The target was a DUF2237 domain-containing protein: MADRNVLGGPLDPCGTEPLTGFYRDGCCSTGPQDLGRHTICGVVTAEFLAHQRSIGNDLSTPMPAYRFPGLVPGDRWCVTALNWLRAHEDGHACPVVLASTHEATLESVPLEVLRQYAVDVPDDLTDL

The starting binder was this nanobody, numbered sequentially rather than by an antibody scheme: ELQLVESGGGLVQAGGSLTVSCAASGFISSDQVMGWSRQAPGKERELVAAILGNKYTYYADTVKGRFTISRDNAKNTLYLQMNSLKPEDTAMYYCAASKGPNVDVVGKDSLYWGQGTQVTVSG

A model of the two together, with the target as the first chain:
Amino acid sequence: MADRNVLGGPLDPCGTEPLTGFYRDGCCSTGPQDLGRHTICGVVTAEFLAHQRSIGNDLSTPMPAYRFPGLVPGDRWCVTALNWLRAHEDGHACPVVLASTHEATLESVPLEVLRQYAVDVPDDLTDL
Amino acid sequence: ELQLVESGGGLVQAGGSLTVSCAASGFISSDQVMGWSRQAPGKERELVAAILGNKYTYYADTVKGRFTISRDNAKNTLYLQMNSLKPEDTAMYYCAASKGPNVDVVGKDSLYWGQGTQVTVSG
């Protein structure tokens, strides 16, 4: 069966340029070896990348040995749930694509927190 | 090459407690993730718990509330405190750490693994 997103639908691809995912297949799927839970499809921003560099977590420099191309603002990347939560608590988390964010994220990050950063879900569900 | 060595496994009665530990042979930064996986006979390996730094933790639903992961970064040592043990917790417990400079850049081929320590819960 196909993996599911945090909205209960099929998990959409996150991105291929750069090619992302724990498995480098463009999807934020996860498995038993994914210690960090690469489950959040993030749209990285300059603020997020600067924050990550400031805490020692450089996401801008290419690291070919890890098939990591370095990120620029606007790139989609399967960010680990643990690191995204750290960025959220520091006030610098990036936006997320909920349709491409794996349901396993909910074990660590509540949906209401993720919705604050969603780029792909209309806000009309909250008021009407 | 970084080595991870688990210890503290053994035989324990159901309802009992046990702590397993994992010593790393070199530096592991607070931006690398460490964790515990387990494999019971005839079952696939499963992720039990993981920790980023000293604060951001993941637990499998089957152990949540009973197990506590912790990490002493100064000693390069990872711990798993296991309380209220059940026969279903019987498994080989493996320590793991991400290889890269930080957790977000690594993929499936970039992990260190220990040799495992056996935990057997009787009763």

All structures and binding outcomes here were predicted by computation, and none came from an experiment.

The Y56V design's predicted grip on the target was about as tight as that of its parent, the starting nanobody. In the binder's CDR2 loop, Y56 had rested against target helix residues L82, L85 and R86 and hydrogen-bonded to E89. Valine kept no steady contact, but binder K55 and T57 picked up target L82, perhaps compensating. The swap was not kept.

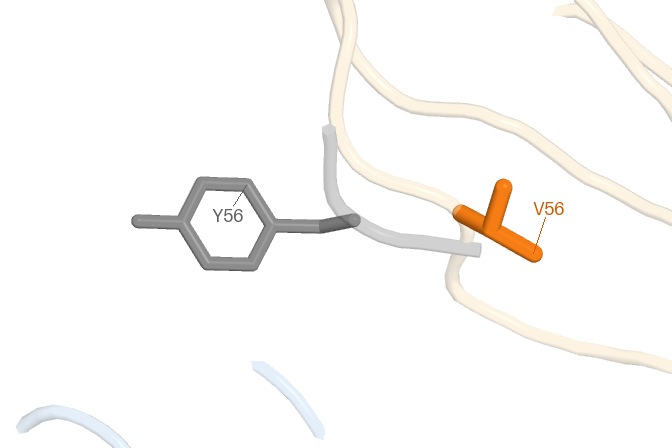
Y56V with the old binder overlaid on the new pose, old side chain gray and new orange; target residues, blue in close-ups, were too distant to draw. Throughout, dashed lines are the polar contacts of just the one model drawn; the text goes by what most predictions agree on, which may be fewer bonds.

With Y56F, the modelled complex seemed about as tightly bound as the parent's. Phenylalanine lay against target L82, L85, R86 and E89 but lacked the hydroxyl that bonded to E89, suggesting that this bond was dispensable. Tyrosine stayed.

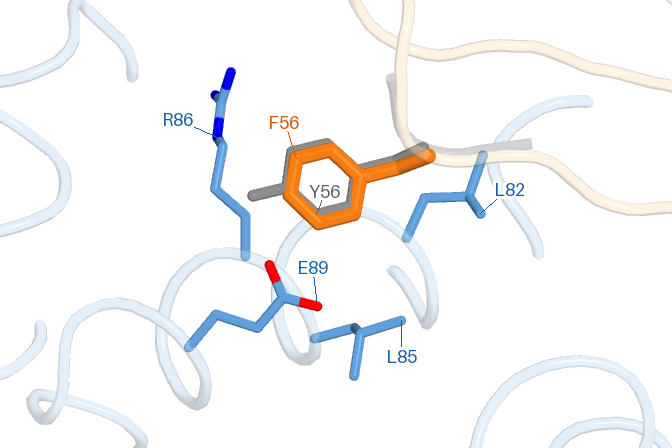
Y56F beside target L82, L85, R86 and E89.

G35K was predicted to reduce affinity sharply. Binder G35, in CDR1, had only grazed target L35, and with lysine the binder could not be placed reliably. A long, charged side chain probably did not fit there, and the swap was dropped.

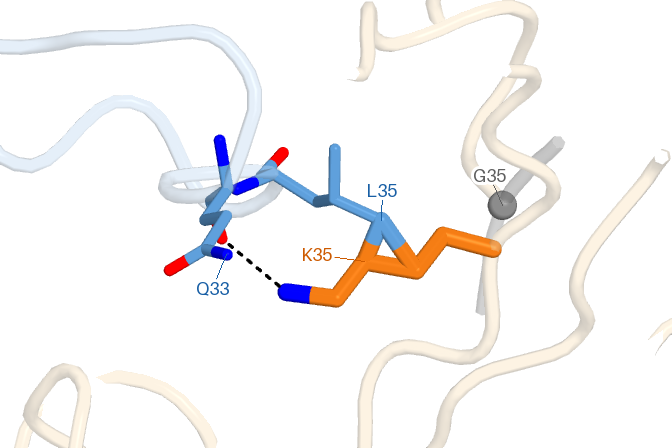
G35K near target Q33 and L35.

The next swap was K108N, and predicted binding was essentially unchanged. At this CDR3 position, both residues leaned on target F22 and Y23 and formed a backbone hydrogen bond with F22. Asparagine also bonded to target R67, without evident benefit, so the parent kept lysine.

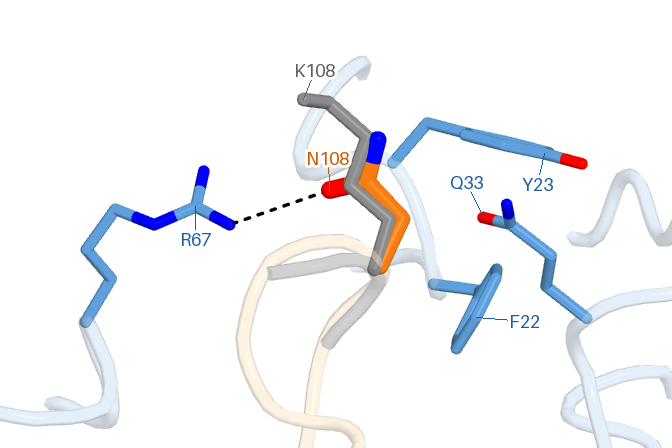
K108N with target F22, Y23, Q33 and R67.

S98T/P101T, both in CDR3, seemed to help predicted binding. Binder position 98 only brushed target L35 before and after. Binder P101 had sat against target M63 and Y66, whereas threonine met target G56 and hydrogen-bonded to its backbone, something proline cannot do. Nearby, binder V103 gained a backbone bond to target N57, while binder N102 lost its hold on that residue. The loop may have settled more favorably, though neither swap was tested alone. This design became the parent.

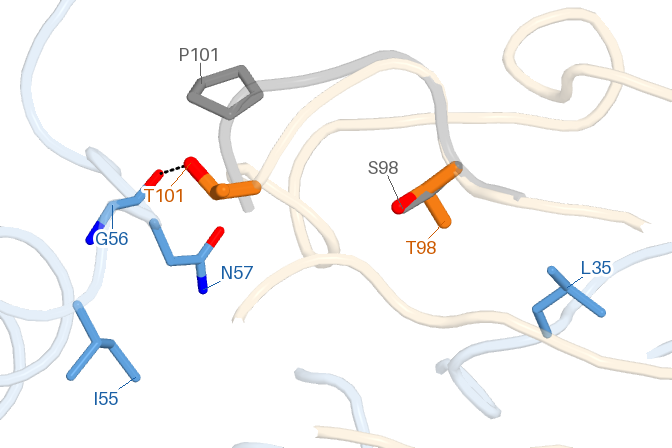
S98T/P101T with target L35, I55, G56 and N57, the old binder overlaid on the new pose.

For M34F, the model expected binding to fall. The CDR1 methionine had scarcely reached target L35, and phenylalanine made no lasting contact, so the interface explained little. This position usually faces a nanobody's core, where a rigid ring might disturb loop support. Methionine was retained.

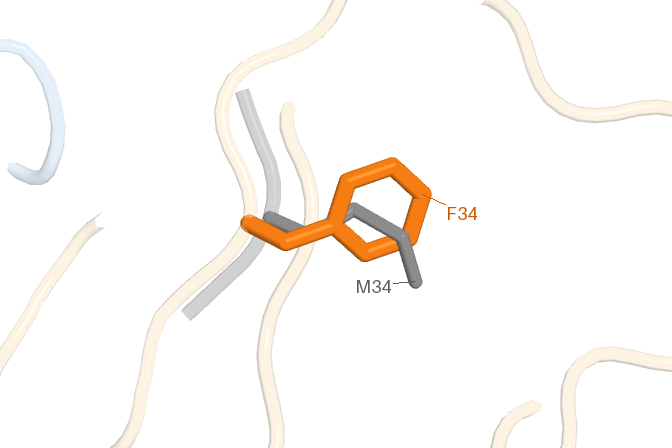
M34F, with no target residue near enough to draw.

The S110D design's computed grip was tighter than the parent's. This CDR3 position touched target Y66 with either residue, and aspartate formed no salt bridge. Any benefit may have been indirect: binder framework residues S37 and R45 engaged target P32, and binder D104 regained a hydrogen bond to target N83 while losing some contact with N57. S110D was carried forward alongside S98T/P101T.

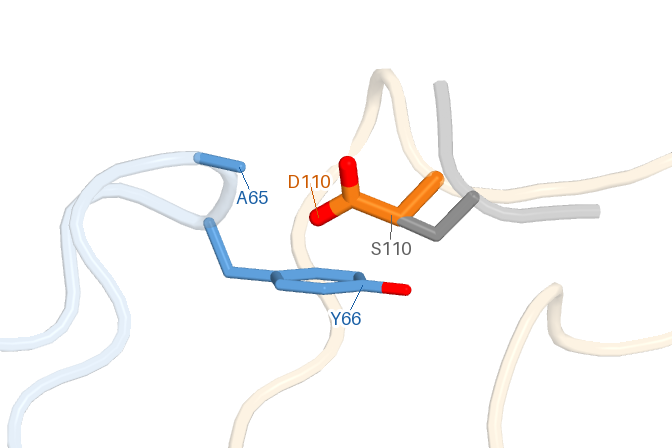
S110D beside target A65 and Y66.

With Y58L/V103T, the predicted complex seemed about as tightly bound as before. In CDR2, leucine gave up tyrosine's hydrogen bond to target E107 but still touched target R37 and E107, adding L82. In CDR3, threonine preserved the backbone bond to target H38 but lost valine's contacts with N57 and N83. Gains and losses may have balanced, and neither swap was kept.

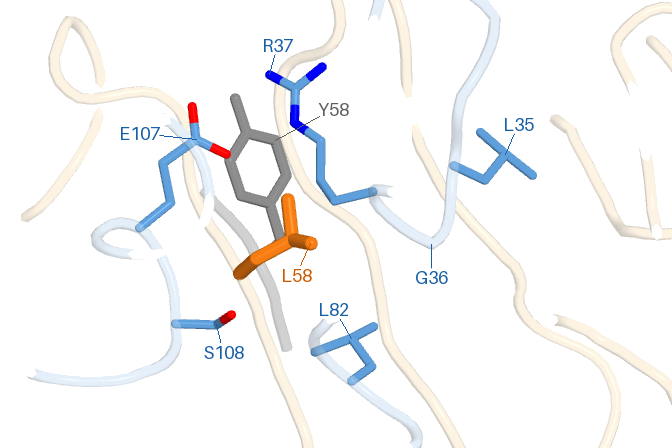
Y58L among target L35, R37, L82, E107 and S108.

A50R was a strongly affinity-reducing swap in the prediction. The small CDR2 alanine had made only glancing contact with target L35 and L82. Arginine pressed against both and hydrogen-bonded to target S108 and the L35 backbone, but put its positive charge beside target R37. Binder L47 and Y58 both lost their packing against R37. Repulsion and crowding probably outweighed the added bonds, and the design was set aside.

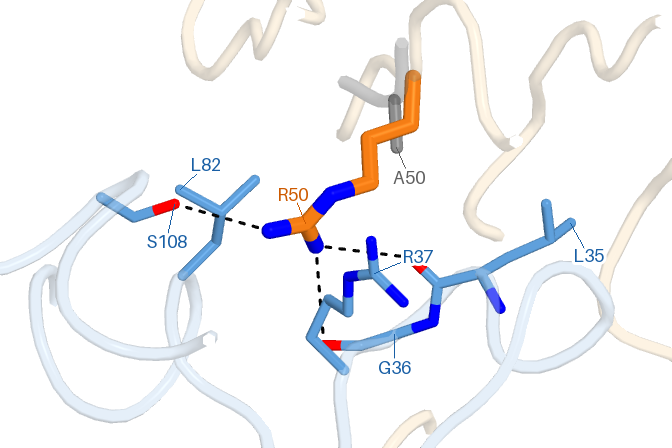
A50R among target L35, R37, L82 and S108.

The binder then received T57V, with no real change in predicted binding. This CDR2 residue remained at the fringe of target L82, so its hydroxyl probably contributed little. The parent stood.

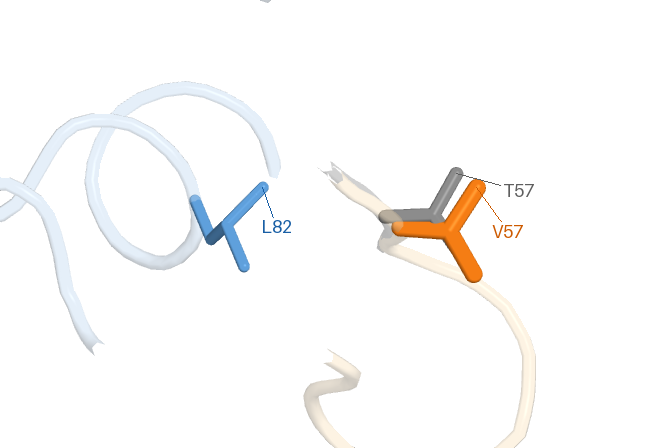
T57V near target L82.

Y58F/D109Y seemed not to matter for computed binding. Phenylalanine preserved the packing against target R37 and E107 without the hydrogen bond to E107, again suggesting that the bond was optional. In CDR3, D109 had skimmed target R67, and tyrosine found no stable partner. Neither swap was adopted.

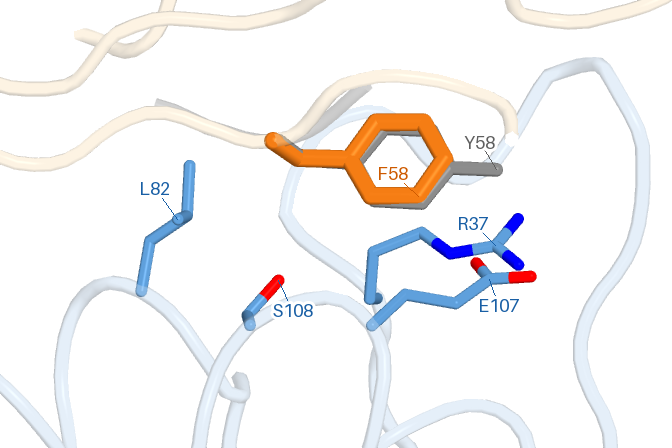
Y58F with target R37, L82, E107 and S108.

For D104T/K108F, the model expected binding to fall steeply. Binder D104 had been the hub of a CDR3 hydrogen-bond network reaching target H38, N57, W77, T80 and N83. The neutral, branched threonine touched target L59 and W77 but kept only the backbone bond to H38. Meanwhile, binder position 108 left target F22 and Y23 for Q33. Losing the polar network was a plausible cause, but the two effects could not be separated. Both swaps were discarded.

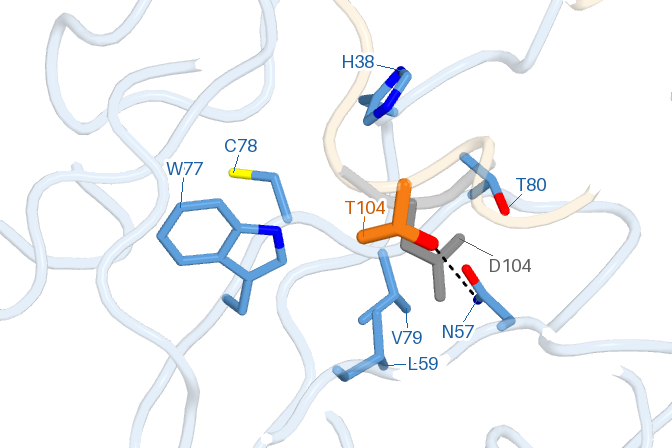
D104T among target H38, N57, L59, W77 and T80.

The K108W design's predicted grip was looser than the parent's. Tryptophan still lay against target F22 and Y23 but lost the backbone bond to F22, and binder D104 lost its bond to target N83. The F22 bond had also vanished with Y56F at no apparent cost, so its loss alone was an unlikely explanation. Since asparagine had been tolerated here, the bulky ring may have displaced the loop. Lysine stayed.

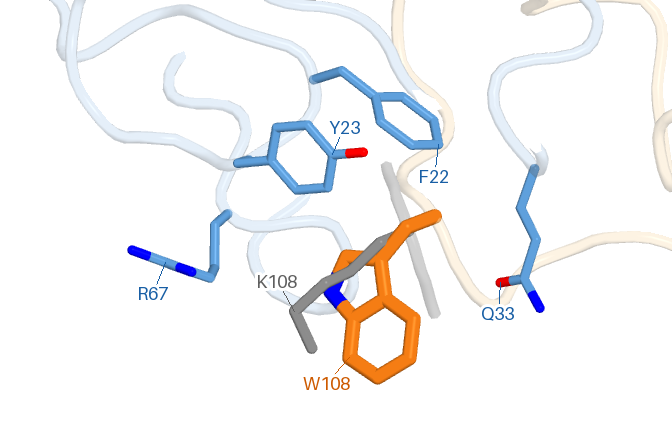
K108W with target F22, Y23, Q33 and R67.

With L52V, the modelled complex seemed roughly as tightly bound as the parent's. The CDR2 leucine had spanned target helix residues L82, N83 and R86, while the shorter valine reached only L82. That hydrophobic contact, with small adjustments elsewhere, may have sufficed. The parent was unchanged.

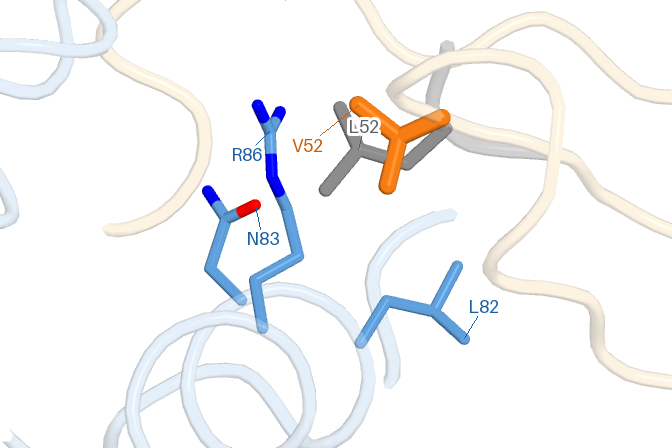
L52V beside target L82, N83 and R86.

L52E/G107F was predicted to lower affinity. Glutamate traded leucine's packing along the helix for a salt bridge to target R86, and binder Y56 lost contact with target E89. In CDR3, glycine had hardly touched target F22 and R24, whereas phenylalanine lay against R24, Y66 and R67. Either lost hydrophobic packing or lost glycine flexibility could have been responsible. The pair was not kept.

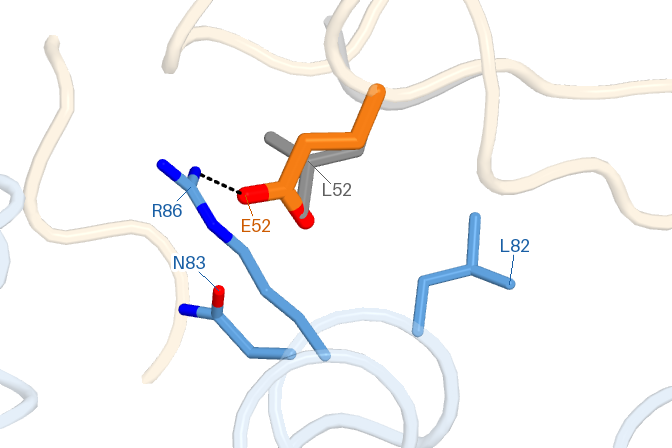
L52E beside target L82, N83 and R86.

Next came A50G, and the predicted outcome was an improvement. Glycine lost alanine's faint contact with target L35 and only grazed L82. Neighboring binder Y58, however, gained a hydrogen bond to the target L35 backbone and packing against L82, while releasing its bond to E107. Removing the methyl group may have let this face settle closer, consistent with arginine's poor showing. A50G joined the parent.

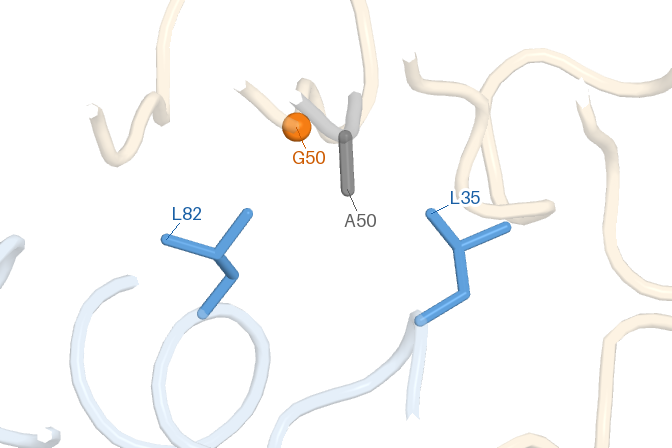
A50G near target L35 and L82.

Y59F appeared to make no difference to predicted binding. Either ring at this CDR2 position only skirted target E107, leaving the hydroxyl no evident role at the interface. Tyrosine was retained.

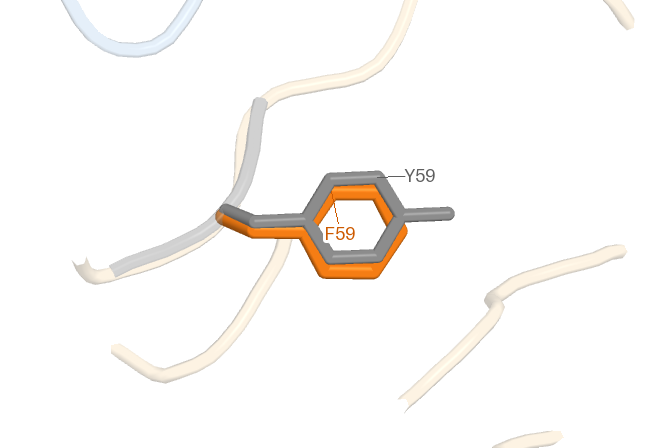
Y59F, with no target residue within drawing range.

For D104E, the model expected binding to hold. Glutamate kept aspartate's hydrogen bonds to target H38 and T80 and its packing against L59, V79 and T80. It lost the bonds to target N57 and W77 but added one to N83. The site therefore seemed to accept a carboxylate at either length, and the parent kept aspartate.

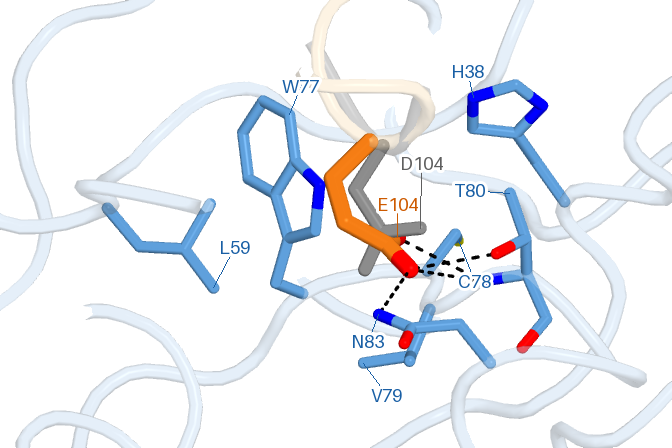
D104E among target H38, L59, V79, T80 and N83.

The best design overall carried A50G/S98T/P101T/S110D. It had a confidently modelled interface and was predicted to bind far better than the start.

Its sequence was: ELQLVESGGGLVQAGGSLTVSCAASGFISSDQVMGWSRQAPGKERELVAGILGNKYTYYADTVKGRFTISRDNAKNTLYLQMNSLKPEDTAMYYCAATKGTNVDVVGKDDLYWGQGTQVTVSG

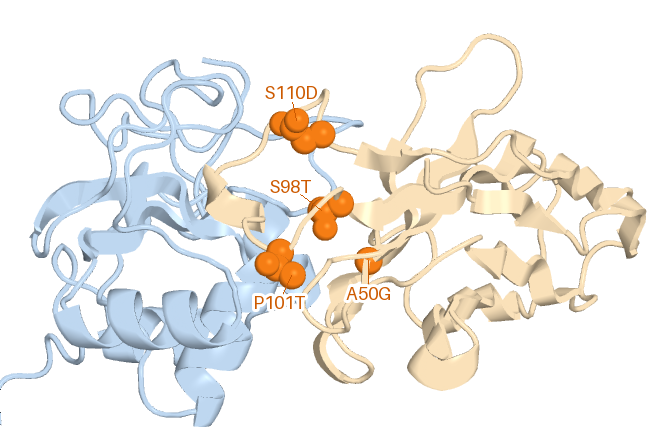
The final complex, target pale blue and binder pale orange, with side chains that differ from the start as orange spheres.

Taken together, the predictions favored a binder whose CDR3 laid a hydrogen-bond network across target H38, G56, N57, W77 and T80, much of it through backbone atoms. An acidic side chain at binder 104 sat at its center. Threonines at binder 98 and 101 were favored as a pair, as was aspartate at 110. In CDR2, an aliphatic residue suited binder 52 against the target helix around L82, and rings at 56 and 58 supplied broad packing, although smaller hydrophobic residues were tolerated. Binder D31 and K55 paired with target R86 and E89, and binder V33, L47 and L111 surrounded target L35, but none of these was varied.

Near target L35 and R37, the predictions favored leaving room, with glycine at binder 35 and 50, and strongly disfavored long, positive side chains at either position. They also disfavored bulky aromatics at binder 34 and 108, and the combinations L52E/G107F and D104T/K108F.